# Nanobody design review: a DUF2442 domain-containing protein

The target was a DUF2442 domain-containing protein from Gammaproteobacteria.

Target sequence: MIKIIRIEPLEGKLLRLYFSDASHGDYDLQPLIARHTELVQPLTDDNYFKRCYLELGALCWPNGLELSPANIHRKLAERQLLRYEEKVA

Starting nanobody, numbered sequentially along the chain: EVQVVESGGGLVQPGGSLRLSCAASGFAFSGSPNIMGWYRQAPGNQHERVAIIFGDGDTFYPDSVKGRFTISRDNAKNTGYLQMNSLKSEDTAVYYCAAQDHEGGQREYWGQGTQVTVSS

All structures and binding effects described here were computed, and none was measured.

## Round 1: F60V

In the binder's CDR2, Phe60 lay against target Arg51 and Pro62. Replacing it with valine weakened predicted binding, and the starting design was retained. The variant could not be placed reliably on the target, but valine was probably too short to cover the same surface.

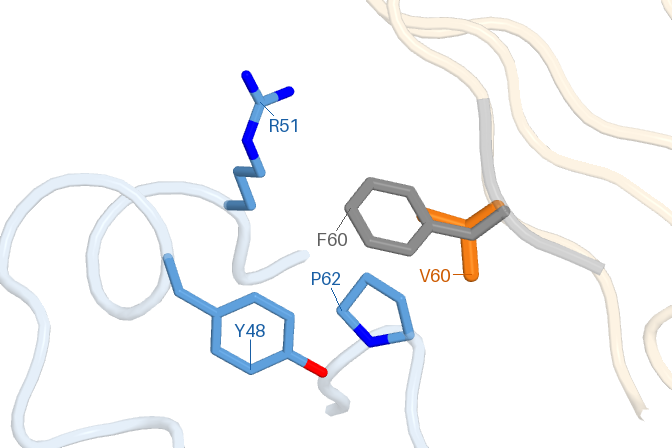
F60V superposed on the earlier pose beside target Tyr48, Arg51 and Pro62, with the old side chain gray, the new one orange and target residues blue. Throughout, dashed lines are the polar contacts of just the one model drawn; the discussion ignores those that don't recur across predictions.

## Round 2: E108R

This edit reversed the charge of CDR3's Glu108, which touched target Leu54, Glu55 and Leu56 and hydrogen-bonded to the backbone of Leu56 and Gly57. Predicted affinity decreased, so the edit was dropped. No dependable pose emerged. One possible cause was that arginine's side chain cannot accept hydrogen bonds from backbone amides as glutamate's can.

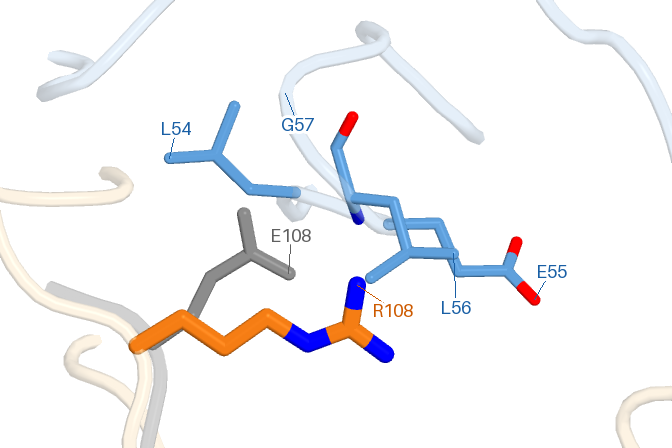
E108R overlaid on the earlier pose, with target Leu54, Glu55, Leu56 and Gly57.

## Round 3: H102Q

His102 in CDR3 had no consistent contact with the target. With glutamine there, predicted binding was stronger, and the variant became the best design so far. Gln102 also lacked a stable partner, so the contacts did not explain the gain.

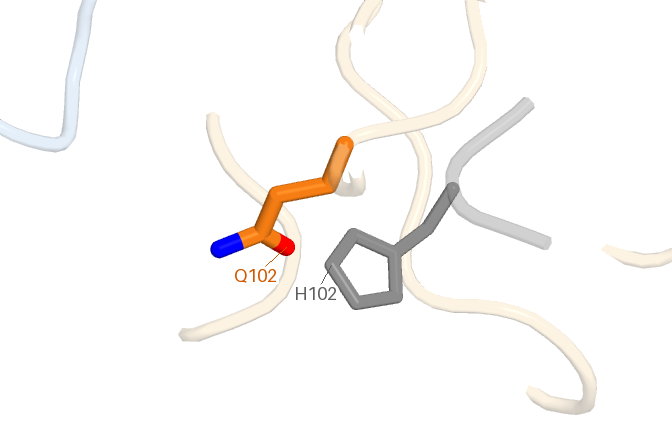
H102Q, with no target residue near enough to draw.

## Round 4: F54G

Glycine replaced Phe54, a CDR2 residue resting on target Arg51 and Pro62. Predicted affinity fell sharply, and phenylalanine stayed. The variant's pose was uncertain. Removing the ring likely uncovered the proline and the arginine's aliphatic stem, and glycine may also have loosened the loop.

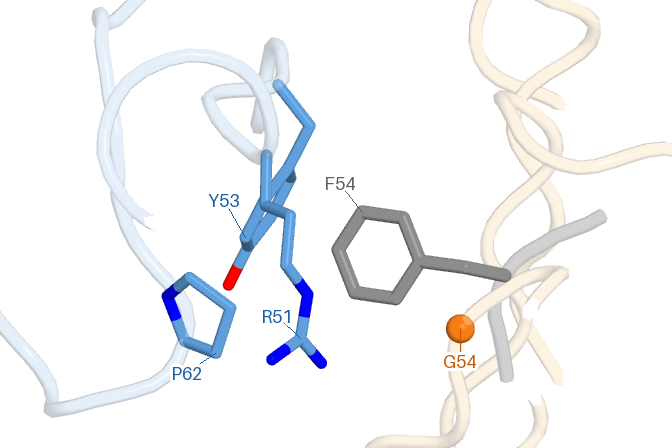
F54G with target Arg51, Tyr53 and Pro62.

## Round 5: E103F

CDR3's Glu103, which made no lasting target contact, became phenylalanine. Predicted binding was much stronger, and the edit was carried forward with H102Q.

Phe103 settled against target Ile7 and Pro9, and its backbone hydrogen-bonded to that of Ile7. Binder Gln102 also gained hydrogen bonds to the backbone of target Lys50 and Cys52, although binder Gln100 and Glu108 stopped packing against target Leu54. The nonpolar patch probably suited a ring better than a carboxylate, helping seat the loop along the target strand.

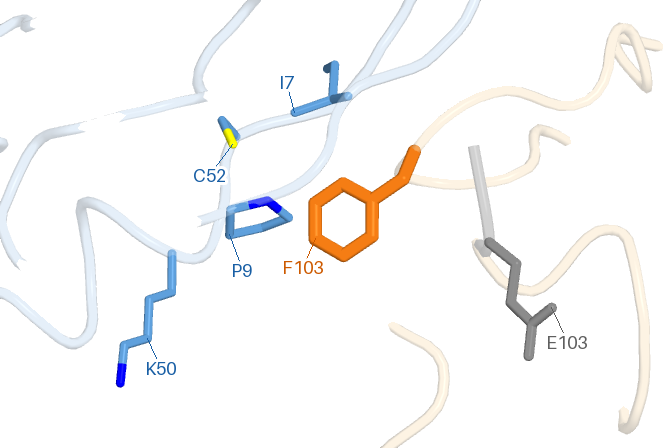
E103F with target Ile7, Pro9, Lys50 and Cys52, the old binder superposed on the new pose.

## Round 6: Q102R

Besides bonding to the backbone of target Lys50 and Cys52, binder Gln102 now touched Tyr53 and paired its main chain with Leu54. Arginine caused a large decrease in predicted affinity and was not kept. Arg102 preserved most of these contacts but lost the Cys52 bond and sat near target Arg51. Both the missing bond and charge repulsion may have contributed.

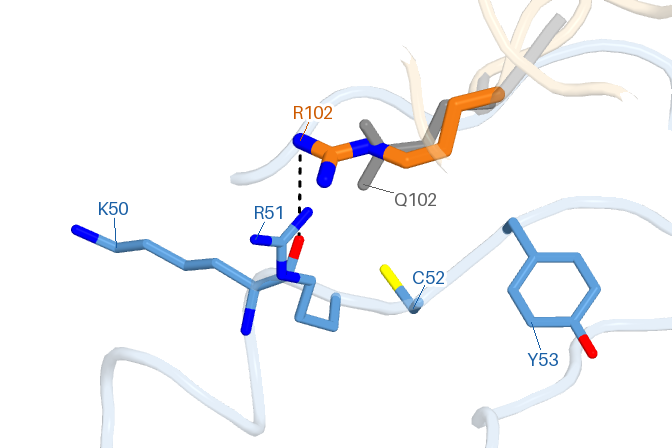
Q102R beside target Lys50, Arg51, Cys52 and Tyr53.

## Round 7: G104R

Gly104 in CDR3 only grazed target Ile5 and Leu54. Predicted affinity increased with arginine, making H102Q/E103F/G104R the best design so far. The contacts offered no clear reason: Arg104 lay near the similarly charged target Arg6, while binder Ile35 and Arg49 lost their packing against target Tyr53.

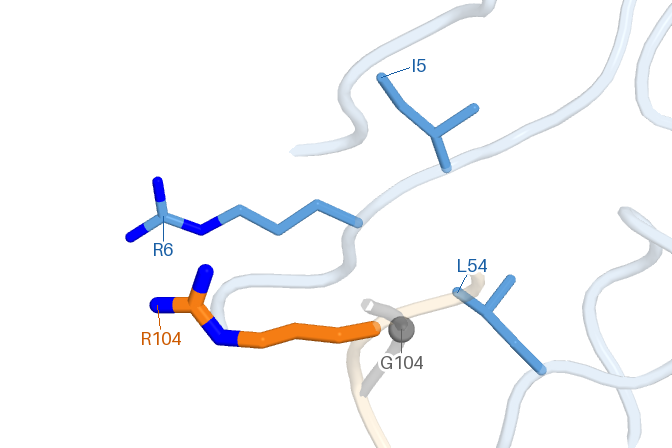
G104R with target Ile5, Arg6 and Leu54.

## Round 8: Q100W

Gln100 in CDR3 hydrogen-bonded to the backbone of target Leu54. Tryptophan made predicted binding much weaker and was discarded. Trp100 leaned on target Tyr53 without making that bond, suggesting that extra aromatic surface could not replace a well-placed polar group.

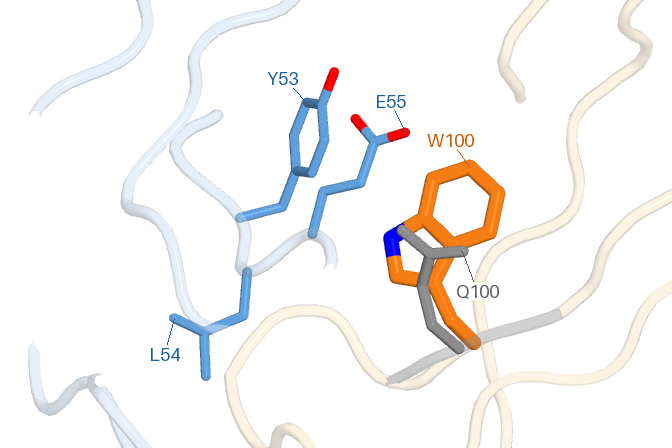
Q100W near target Tyr53, Leu54 and Glu55.

## Round 9: F54Y

This edit added a hydroxyl to binder Phe54, the ring covering target Arg51 and Pro62. Predicted affinity was essentially unchanged, so phenylalanine remained. Tyr54 still lay against Arg51 and gained a hydrogen bond to its backbone, but lost the Pro62 contact. These changes may have offset each other.

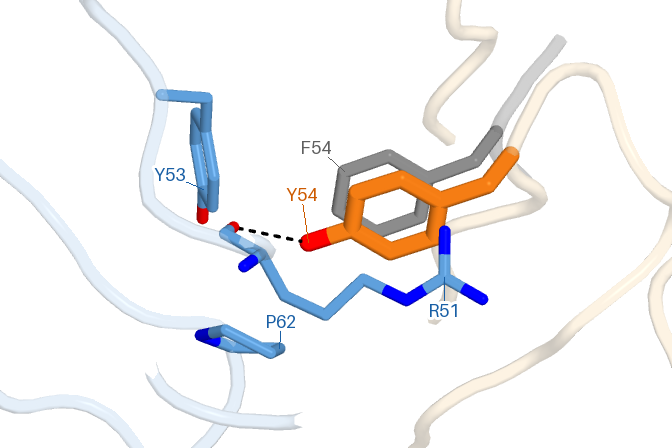
F54Y alongside target Arg51, Tyr53 and Pro62.

## Round 10: E108R

In the best design so far, Glu108 touched target Leu56 and hydrogen-bonded to its backbone. Arginine again lowered predicted affinity and was set aside. Arg108 formed a salt bridge with target Glu55, but the Leu56 contacts vanished, as did binder Trp110's packing against Glu55 and Leu56. The new charge pair apparently did not cover those losses.

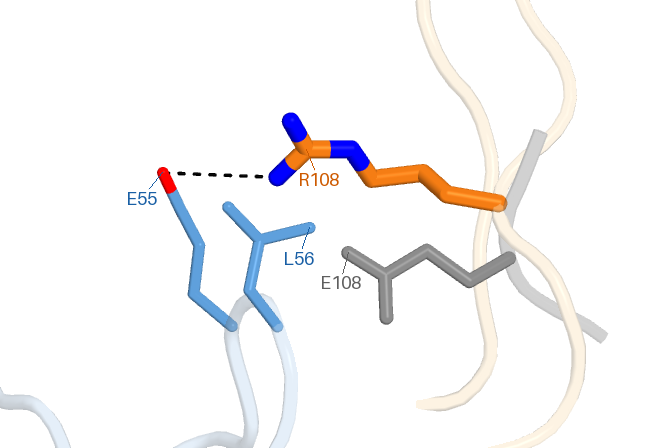
E108R next to target Glu55 and Leu56.

## Round 11: Q102V

Valine replaced binder Gln102, which contacted target Tyr53 and the backbone of Lys50, Cys52 and Leu54. The result was far weaker predicted binding, so glutamine stayed. Val102 touched target Ile7 and Leu54 and took over Phe103's backbone bond to Ile7, while binder Gly105 lost its bond to target Ile5. Without the side-chain amide, the loop appeared to slip out of register.

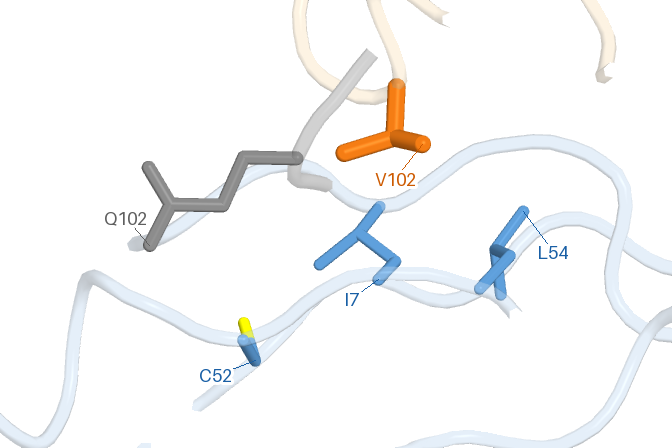
V102 from the Q102V edit with target Ile7, Cys52 and Leu54, the old binder overlaid on the new pose.

## Round 12: S32A

Ser32 in CDR1 had no persistent partner on the target. Predicted affinity decreased with alanine, and the edit was dropped. Ala32 made no regular contact either, leaving the loss unexplained by the interface.

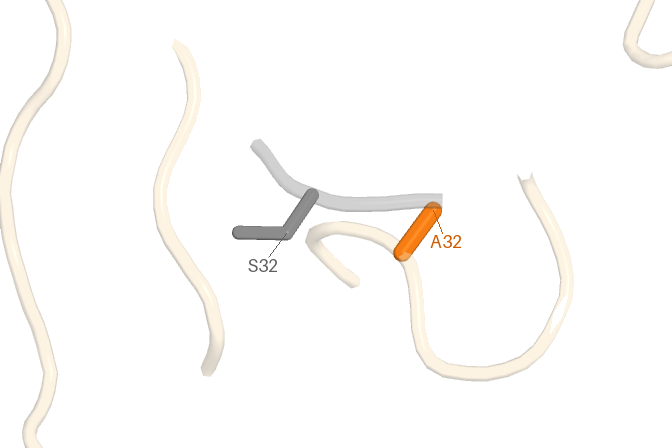
S32A, with no target residue within drawing range.

## Round 13: F60H

Binder Phe60, by now resting on target Pro62, became histidine. Predicted binding weakened greatly, and phenylalanine was retained. His60 touched Pro62 and also target Tyr48, while binder Trp110 lost contact with target Glu55. Together with Round 1, this suggested that position 60 needed both size and nonpolar character.

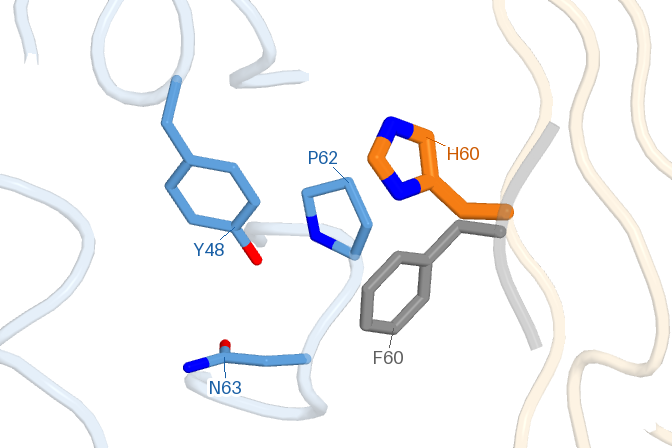
F60H with target Tyr48, Pro62 and Asn63.

## Round 14: Q102F

This edit put a ring in place of binder Gln102, the partner of target Lys50, Cys52, Tyr53 and Leu54. A steep drop in predicted affinity ruled it out. Phe102 lay against target Ile7 instead, and the backbone bonds from binder Phe103 and Gly105 to target Ile7 and Ile5 disappeared. As with valine, a hydrophobic side chain seemed to displace the loop.

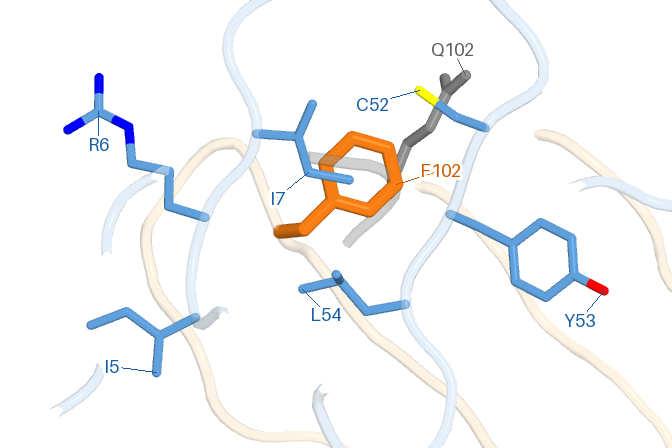
Q102F with target Ile5, Arg6, Ile7, Cys52, Tyr53 and Leu54, the old binder placed on the new pose.

## Round 15: E108I

Isoleucine replaced binder Glu108, which lay against target Leu56 and bonded to its backbone. Predicted binding was weaker, so glutamate remained. Ile108 kept the packing but not the hydrogen bond, and binder Trp110 lost its contacts with target Glu55 and Leu56. Nonpolar contact alone seemed insufficient here.

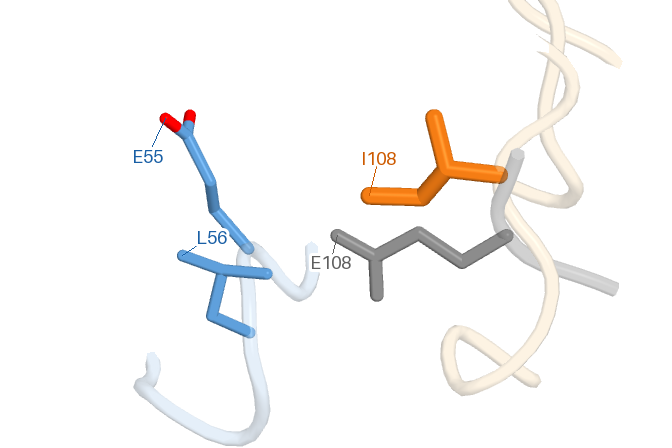
E108I beside target Glu55 and Leu56.

## Round 16: I35V

CDR1's Ile35, which only brushed target Tyr53, was shortened to valine. Predicted affinity decreased sharply, and the edit was not carried forward. Val35 had no consistent target contact. So small a contact change did not explain so large a loss, though isoleucine may have supported the neighboring binder loops.

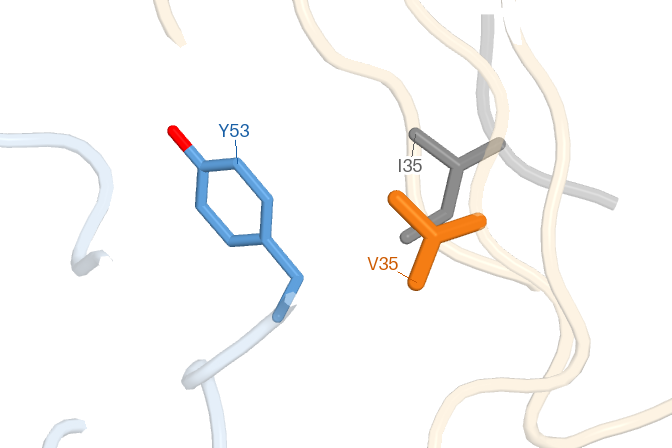
I35V near target Tyr53.

## Round 17: E108V

Binder Glu108, still touching target Leu56 and bonded to its backbone, became valine. This weakened predicted binding, leaving the best design so far unchanged. Val108 made no lasting target contact, and binder Trp110 again came away from target Glu55 and Leu56. Every replacement at 108 removed the carboxylate, whose backbone bond probably steadied this edge of the interface.

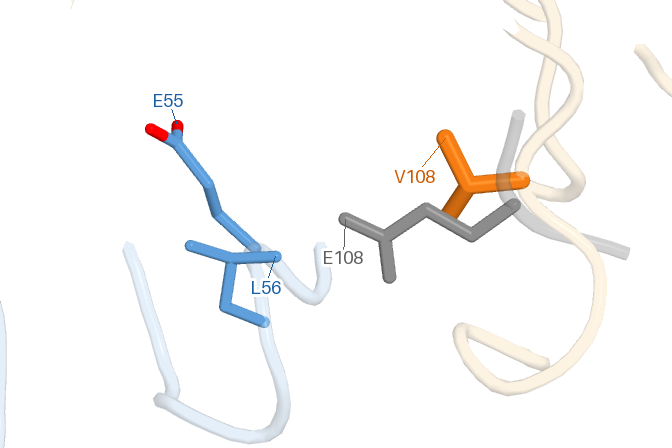
E108V with target Glu55 and Leu56.

## The final design

The best design overall was H102Q/E103F/G104R. Its predicted binding was much stronger than that of the starting nanobody, and its interface was modelled with confidence.

Final sequence: EVQVVESGGGLVQPGGSLRLSCAASGFAFSGSPNIMGWYRQAPGNQHERVAIIFGDGDTFYPDSVKGRFTISRDNAKNTGYLQMNSLKSEDTAVYYCAAQDQFRGQREYWGQGTQVTVSS

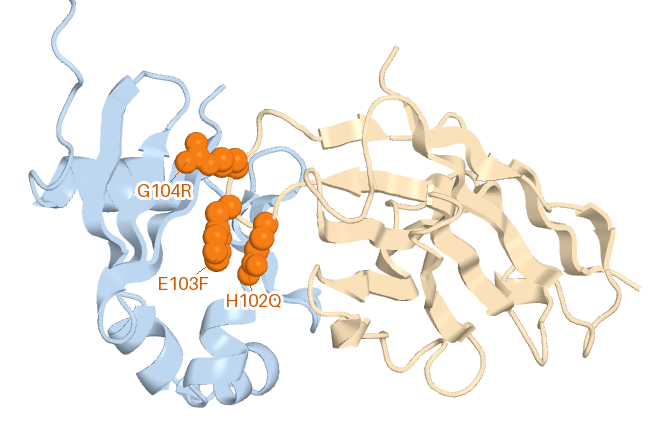
The final complex, with the target pale blue, the binder pale orange and the H102Q/E103F/G104R side chains as orange spheres.

## What this target wants from a binder

The predictions favored a CDR3 that hydrogen-bonded to the target's backbone. Binder Gln100 bonded to Leu54, Gln102 to Lys50, Cys52 and Leu54, and Glu108 to Leu56, while the main chain of Phe103 and Gly105 paired with target Ile7 and Ile5. The largest gain came from an aromatic ring at 103, over target Ile7 and Pro9. Arginine was preferred to glycine at 104 for no evident reason.

In CDR2, the models favored large rings near target Arg51 and Pro62: phenylalanine or tyrosine at 54, and phenylalanine at 60. Binder Asp56 and Asp58 formed salt bridges with Arg51, and binder Arg49 did so with target Glu55 and Glu66. Binder Tyr39, Ile52 and Trp110 covered the target stretch from Tyr53 to Leu56. These charged and supporting positions were never edited, so their importance was inferred from contacts alone.

The predictions disfavored shrinking either CDR2 ring, placing histidine at 60, or trading the polar side chains at 100, 102 and 108 for hydrophobic ones. Arginine was also disfavored at 102 and 108, even where it made a salt bridge. Binder Ser32 and Ile35 were best left in place, since small edits there lowered predicted affinity despite little or no direct contact.